A leucine on a helix of the target, a predicted transcriptional regulator from Pseudomonadota, lies amid the surface covered by an 80-residue minibinder. All structures and binding outcomes here are computed estimates, and none has been measured.

Target sequence: MKNAEQSRCVIGIKGQTPDPDYPVDIWFDSLKSVTNVLSKENQQRLKVIAEQQPQSVTELAALTGRAVSNVSRTLKTLGKYNLVEMLSTKTMLSPKVIHQEFLVAVNNDK

Starting binder: SSPEEEVEEMEREAEEVEGLAEEIREVRRLFLKFLRGEGVSRETPLALVNRAFAILLSEDDPEPKIEFVERMLERIRRFN

Folding the sequences together gives this model.
């Protein structure tokens, strides 16, 4: 298991041979899919979540100026890739960022 | 594939992406030096790929650069 305080997420592209010293955290089908999910806009959304710590999807929607349905869909996508998790309390469901910095894993043991 | 053959392929492909931002052109230059055996010790091929990857993620329109970065990844594997 990777260090619990790892600051960078290791990205793997299916079909590539990973570096055994850098276990892949998230697998993507292609580099194109990486750029779609980790778009500049979605990276900004991750930054807003990390810095402003919204306590609900509704609050995040207000902070970003987006409809709640748009934000909810984005959070589902980011959650599918383990970039965000939703933490529940008895009264709220709030997003929390798992990763903000990324590197790609390649085999370099030769 | 020989290292010389890989350099020739990379040079031809880089000409095809002439419109790349200055930052990507610098990464390309350093990567080609590595392929020729002229690379400096401080920037490994992995480090150069990740510089290109970071640039790719910072772009509003990454599409033109995706193929270039994919080819860098592929060529690192061939260096075995």
């Amino acid at each position: 298991m990777k260090n619990a305080e790892q600051s960078r997420c290791v990205i793997g592209i299916k079909g590539q041979t990973p570096d055994p010293d850098y276990p892949v955290d998230i697998w993507f089908d292609s580099l194109k899919s990486v750029t779609n999910v980790l778009s500049k806009e979605n990276q900004q959304r991750l930054k807003v979540i990390a810095e402003q710590q919204p306590q609900s999807v509704t609050e995040l929607a207000a902070l970003t100026g987006r409809a709640v349905s748009n934000v909810s869909r984005t959070l589902k996508t980011l959650g599918k890739y383990n970039l965000v998790e939703m933490l529940s309390t008895k009264t709220m469901l709030s997003p929390k960022v798992i990763h903000q910095e990324f590197l790609v894993a390649v085999n370099n043991d030769k | 594939s020989s290292p010389e053959e890989e350099v020739e392929e990379m040079e031809r492909e880089a000409e095809e992406v002439e419109g790349l931002a200055e930052e990507i052109r610098e990464v390309r230059r350093l990567f080609l030096k590595f392929l020729r055996g002229e690379g400096v010790s401080r920037e490994t091929p992995l480090a150069l790929v990740n510089r290109a990857f970071a640039i790719l993620l910072s772009e509003d329109d990454p599409e033109p650069k995706i193929e270039f970065v994919e080819r860098m990844l592929e060529r690192i594997r061939r260096f075995n």

That leucine, Leu31, meets the binder's third and fourth helices. Helix 3 also reaches a target strand carrying Leu103 and Val104.

## Variant 1: positions 50 and 70

The binder edits are Asn50→Leu and Glu70→Pro. Asn50 packs against target Leu103 and Val104 and hydrogen-bonds to the Val104 backbone, while Glu70 rests on target Leu31.

The variant underperforms the starting design by a wide margin in silico, and no reliable complex emerges. Leucine's side chain cannot hydrogen-bond, and proline tends to break helices, so either could be responsible.

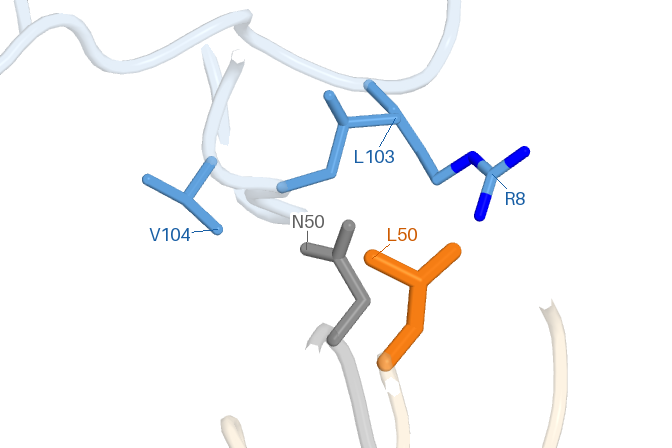
Asn50→Leu, overlaid on the earlier pose near target Leu103 and Val104, with the old side chain gray, the new one orange and target residues blue. These views use one predicted model apiece and draw its polar contacts as dashes; the text follows the consensus of the predictions, so the two can differ.

## Variant 2: positions 40 and 45

Val40→Asp alters a binder loop, and Pro45→Lys alters helix 3. Neither original residue touches the target consistently.

Predicted binding is far better. Asp40 makes no lasting contact, but Lys45 hydrogen-bonds to the target's Asn107 backbone and to Asn108. Binder Arg42 gains salt bridges to target Asp19 and Asp21, and binder Leu46 meets target Leu103, though a few hydrophobic contacts elsewhere disappear. Replacing proline may help this end of the helix settle, but the edits are not tested separately. Both are carried forward.

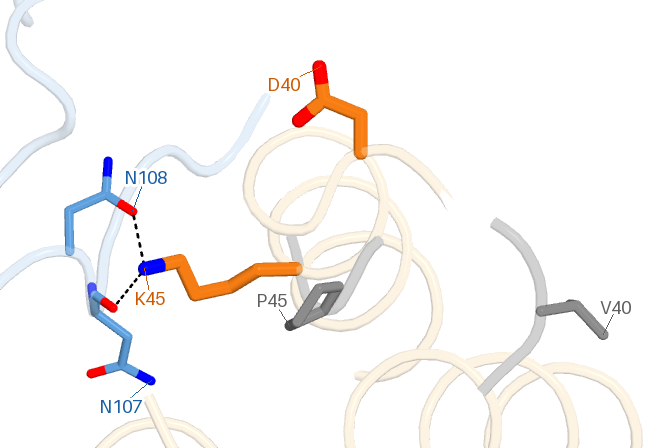
Pro45→Lys and Val40→Asp, with target Asn107 and Asn108.

## Variant 3: position 50

Asn50→Leu is now made alone, at the residue that hydrogen-bonds to the backbone of target Val104.

It is predicted to bind much worse than the best design so far, and its placement is uncertain. The likely reason is that this strand backbone needs a polar partner, which an amide provides and leucine cannot.

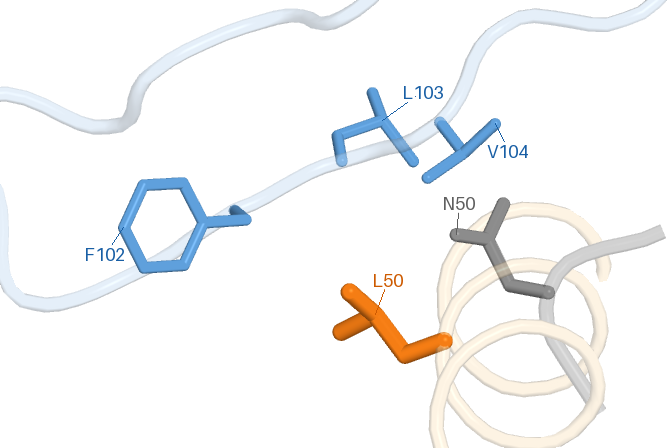
Asn50→Leu beside target Phe102, Leu103 and Val104.

## Variant 4: position 73

Leu73→Glu changes a helix 4 residue whose backbone hydrogen-bonds to target Asn107.

In silico, the variant underperforms heavily. Glu73 only grazes target Ile13, Gln16, Leu31 and Asn108, and the hydrogen bond is gone. A charged group is probably a poor fit for these partly hydrophobic surroundings.

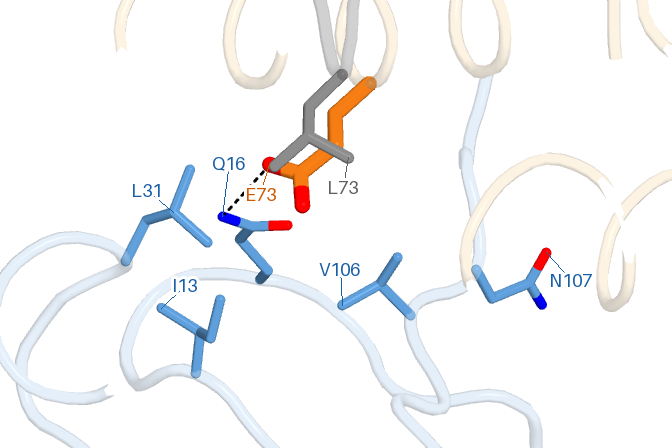
Leu73→Glu among target Ile13, Gln16, Leu31 and Asn107.

## Variant 5: positions 63 and 73

Glu63→Leu replaces the salt-bridge partner of target Lys32, and Leu73→Ala shrinks the residue bonded through its backbone to target Asn107.

The pair is predicted to bind far worse, with no trustworthy pose. Losing the charge, the hydrophobic bulk or both could account for this.

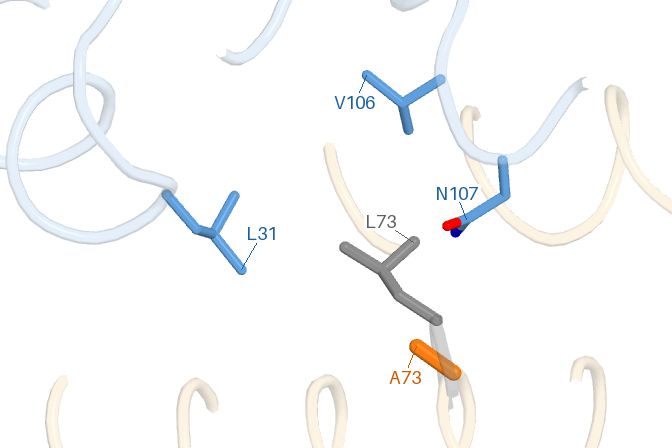
Leu73→Ala near target Leu31, Val106 and Asn107.

## Variant 6: positions 53 and 69

The edits are Phe53→Asn and Val69→Leu. Phe53 lies against target Ile13, Leu31, Val34 and Val104, and Val69 also touches Leu31.

This variant falls well short of the best design so far in silico and finds no convincing pose. A small amide seems ill suited to that hydrophobic patch, although the larger residue at 69 might also crowd it.

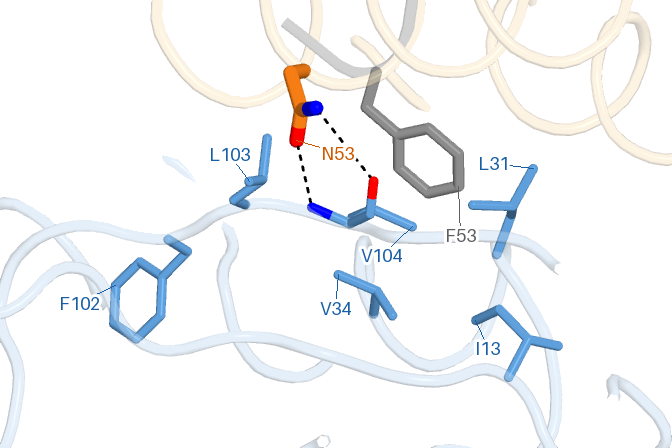
Phe53→Asn facing target Ile13, Leu31, Val34 and Val104.

## Variant 7: positions 57 and 58

Leu57→Phe comes with Ser58→Arg. Leu57 contacts target Leu38 and hydrogen-bonds through its backbone to target Gln43, while Ser58 brushes target Lys40.

The variant outperforms the best design so far in silico, and both edits stay. Phe57 spans target Val34, Leu38 and Val104, and its backbone bonds to that of Lys40. Arg58 still only brushes Lys40. Fuller coverage of the hydrophobic surface by the ring is a plausible explanation, though no variant isolates it.

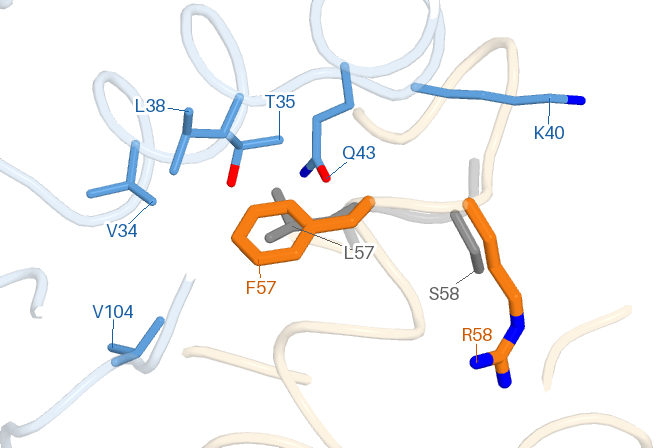
Leu57→Phe and Ser58→Arg, with target Val34, Leu38, Lys40 and Val104.

## Variant 8: positions 42 and 60

Arg42→Met and Asp60→Glu each alter a salt-bridging residue: Arg42 pairs with target Asp19, and Asp60 with target Lys40.

Predicted binding is much worse, and the binder cannot be placed reliably. Methionine gives up the charge, whereas glutamate keeps it on a longer side chain. Position 42 is thus the likelier cause, but the effects cannot be separated.

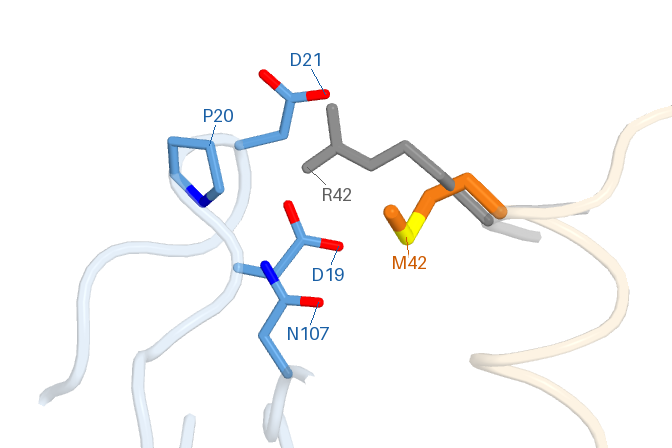
Arg42→Met near target Asp19, Pro20 and Asp21.

## Variant 9: position 42

Arg42→Glu reverses the charge of the residue paired with target Asp19.

On its own, this edit underperforms greatly in silico and leaves no dependable pose. Glutamate would probably be repelled by target Asp19 and Asp21. Together with the methionine variant, it suggests that this acidic loop favors a positive partner.

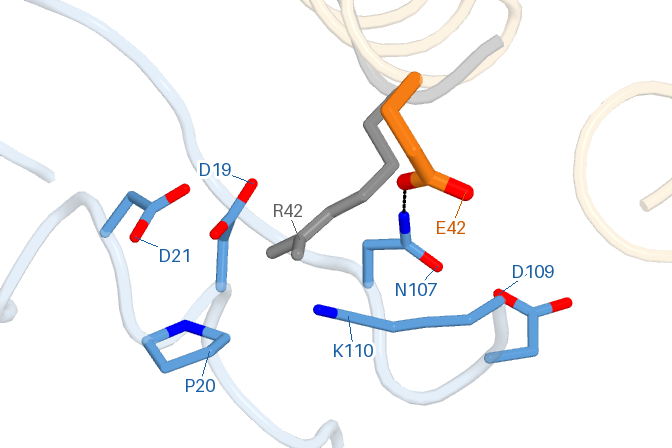
Arg42→Glu near target Asp19 and Asp21.

## Variant 10: positions 46 and 80

Here Leu46→Trp joins Asn80→Asp. Leu46 nestles against target Tyr22, Leu103 and Ala105, and Asn80 hydrogen-bonds to the backbone of target Asp109.

The combination is predicted to bind far worse, without a credible complex. Tryptophan may be too large for the space, and the new aspartate may be repelled by Asp109.

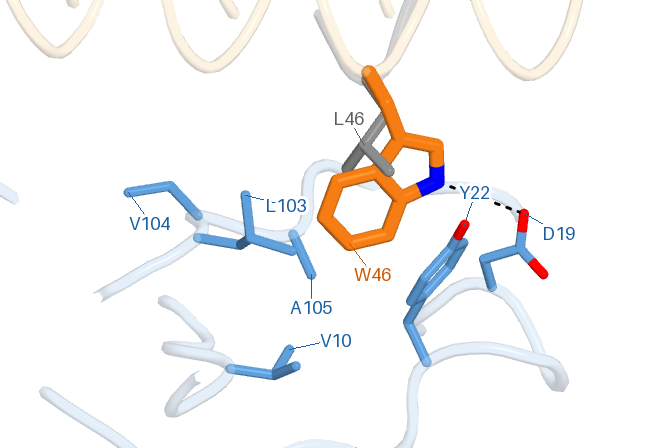
Leu46→Trp beside target Tyr22, Leu103 and Ala105.

## Variant 11: positions 63 and 73

Glu63→Asp shortens the partner of target Lys32. Leu73→Asn makes a polar residue of the one whose backbone bonds to target Asn107.

The variant underperforms markedly in silico. Asp63 keeps the salt bridge, but Asn73 has no stable target contact, and binder Phe57 loses its backbone bond to target Lys40. Every replacement tried at 73 gives up hydrophobic bulk, which suggests that leucine helps seat helix 4.

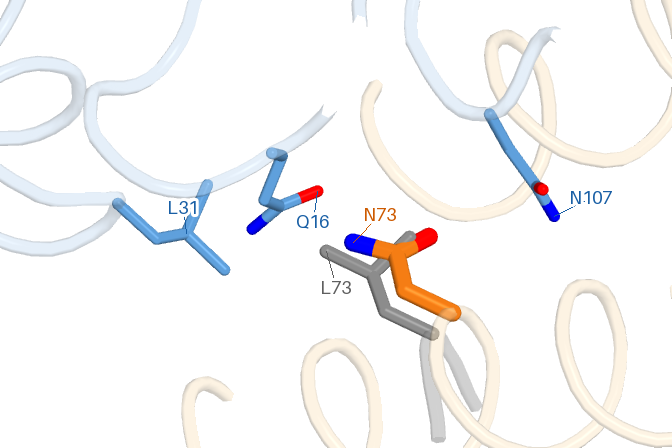
Leu73→Asn near target Gln16, Leu31 and Asn107.

## Variant 12: position 46

Leu46→Ile substitutes an isomer for the residue touching target Tyr22, Leu103 and Ala105.

Even so, it is predicted to bind much worse. Of those partners, Ile46 retains only Tyr22. Isoleucine branches closer to the backbone and apparently cannot reach the others. This spot seems to select for shape, which would also fit the tryptophan result.

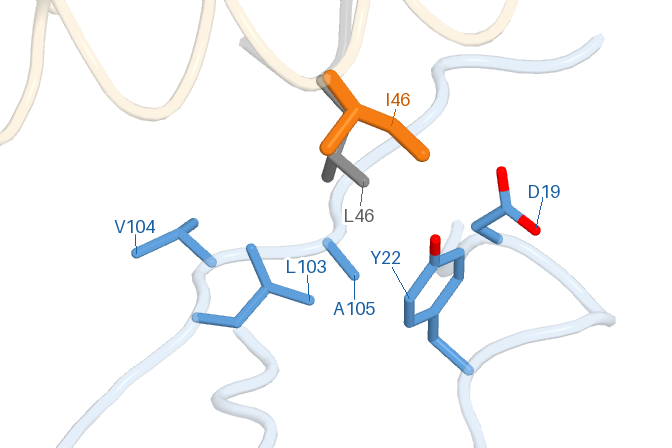
Leu46→Ile with target Tyr22, Leu103 and Ala105.

## Variant 13: positions 53 and 69

Phe53→Leu and Val69→Ser make both residues smaller. Phe53 covers target Leu31, Val34 and Val104, and Val69 adjoins Leu31.

In silico the variant underperforms by a large margin, and its pose is unresolved. Both edits probably thin the hydrophobic packing around Leu31. Since these positions only ever change together, neither can be singled out.

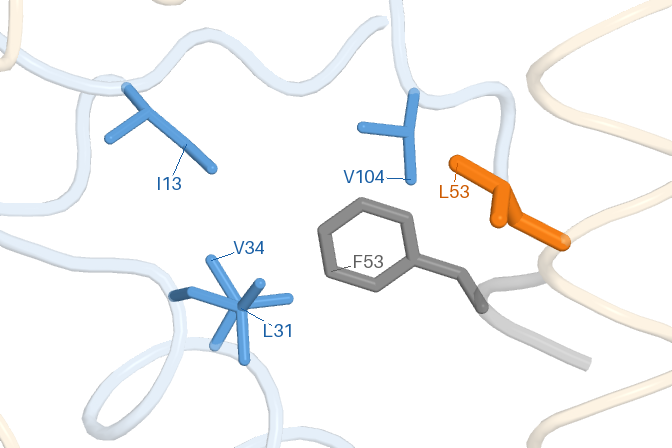
Phe53→Leu, overlaid on the earlier pose, with target Ile13, Leu31, Val34 and Val104.

## Variant 14: position 59

Glu59→Ser changes a binder loop residue that makes only glancing contact with target Lys40.

This variant is predicted to bind better and becomes the best design so far. Ser59 is just as marginal, and binder Ile66 regains contact with target Lys32. The contacts offer no clear explanation for the gain.

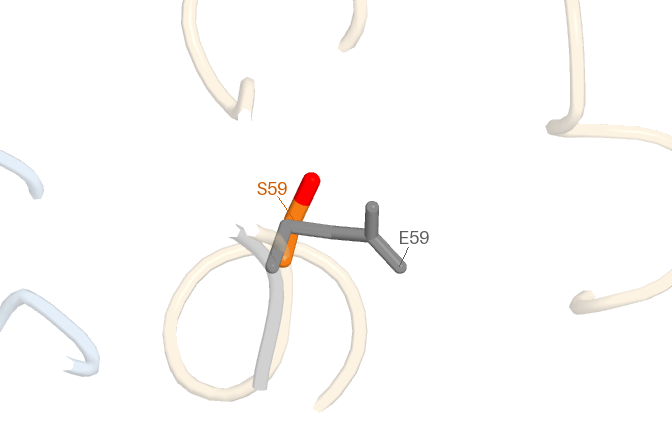
Glu59→Ser, with no target residue close enough to be drawn.

## Variant 15: positions 45 and 57

The edits are Lys45→Leu and Phe57→Gln. Lys45 hydrogen-bonds to target Asn107, while Phe57 covers target Val34, Leu38 and Val104 and shares a backbone bond with Lys40.

The variant underperforms in silico. Leu45 touches target Asn107 and Asn108 without hydrogen bonds. Gln57 keeps the Lys40 bond and adds bonds to target Gln43, but leaves the hydrophobic patch. Those new bonds apparently do not make up for the combined losses.

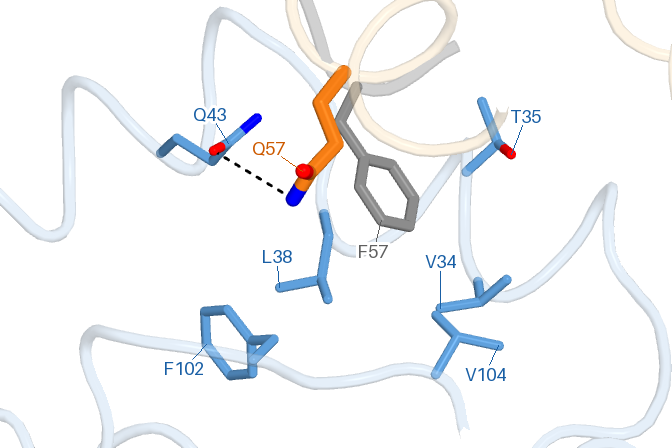
Phe57→Gln near target Val34, Leu38, Gln43 and Val104.

## Variant 16: position 80

Asn80→Gln lengthens the binder's terminal residue, which hydrogen-bonds to the target's Asn108 backbone and to Lys110.

Predicted binding is essentially unchanged, and the edit is not kept. Gln80 trades those bonds for packing against target Asp109, suggesting that the exact terminal contacts matter little.

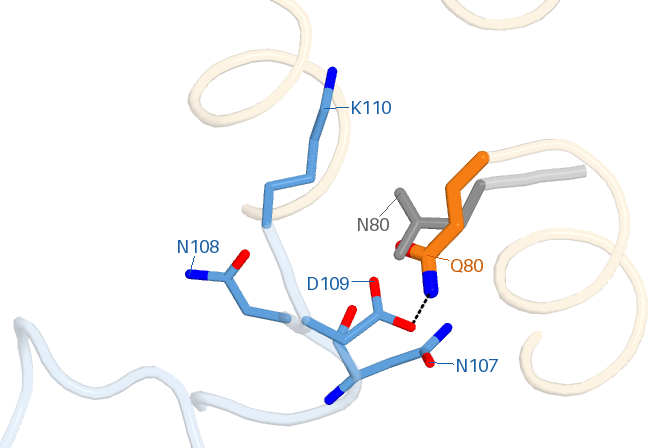
Asn80→Gln beside target Asn108, Asp109 and Lys110.

## What the target favors

The best design overall is variant 14, carrying Val40→Asp, Pro45→Lys, Leu57→Phe, Ser58→Arg and Glu59→Ser. It is predicted to bind far better than the start, with a confidently modelled interface.

Final binder: SSPEEEVEEMEREAEEVEGLAEEIREVRRLFLKFLRGEGDSRETKLALVNRAFAILFRSDDPEPKIEFVERMLERIRRFN

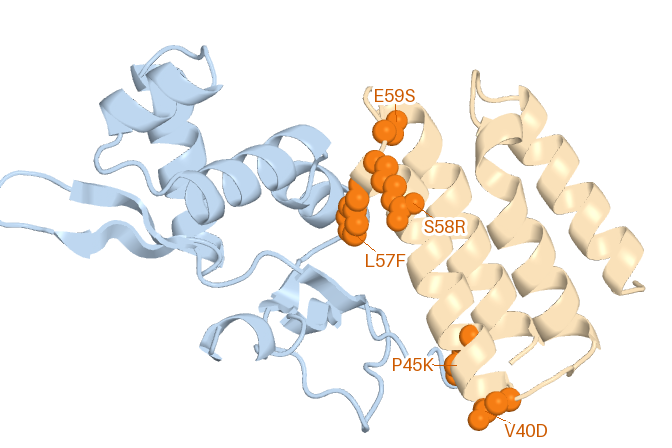
The final complex, with the target pale blue, the binder pale orange and side chains that differ from the start as orange spheres.

The predictions favor a hydrophobic center, with binder Phe53, Phe57, Val69 and Leu73 covering the target surface formed by Leu31, Val34, Leu38 and Val104. Around it, they favor a positive residue at 42 for target Asp19 and Asp21, leucine at 46 for target Tyr22, Leu103 and Ala105, and asparagine at 50 for the Val104 backbone. The best design also places Lys45 at target Asn107, and acidic residues at 60 and 63 opposite target Lys40 and Lys32.

Single edits give the clearest predicted warnings: avoid a negative charge at 42 or 73, isoleucine at 46 and leucine at 50. The preferences at 45, 53, 57, 60, 63 and 69 rest on paired edits and are less certain. At the edges, the predictions favor serine over glutamate at 59 and accept either amide at 80.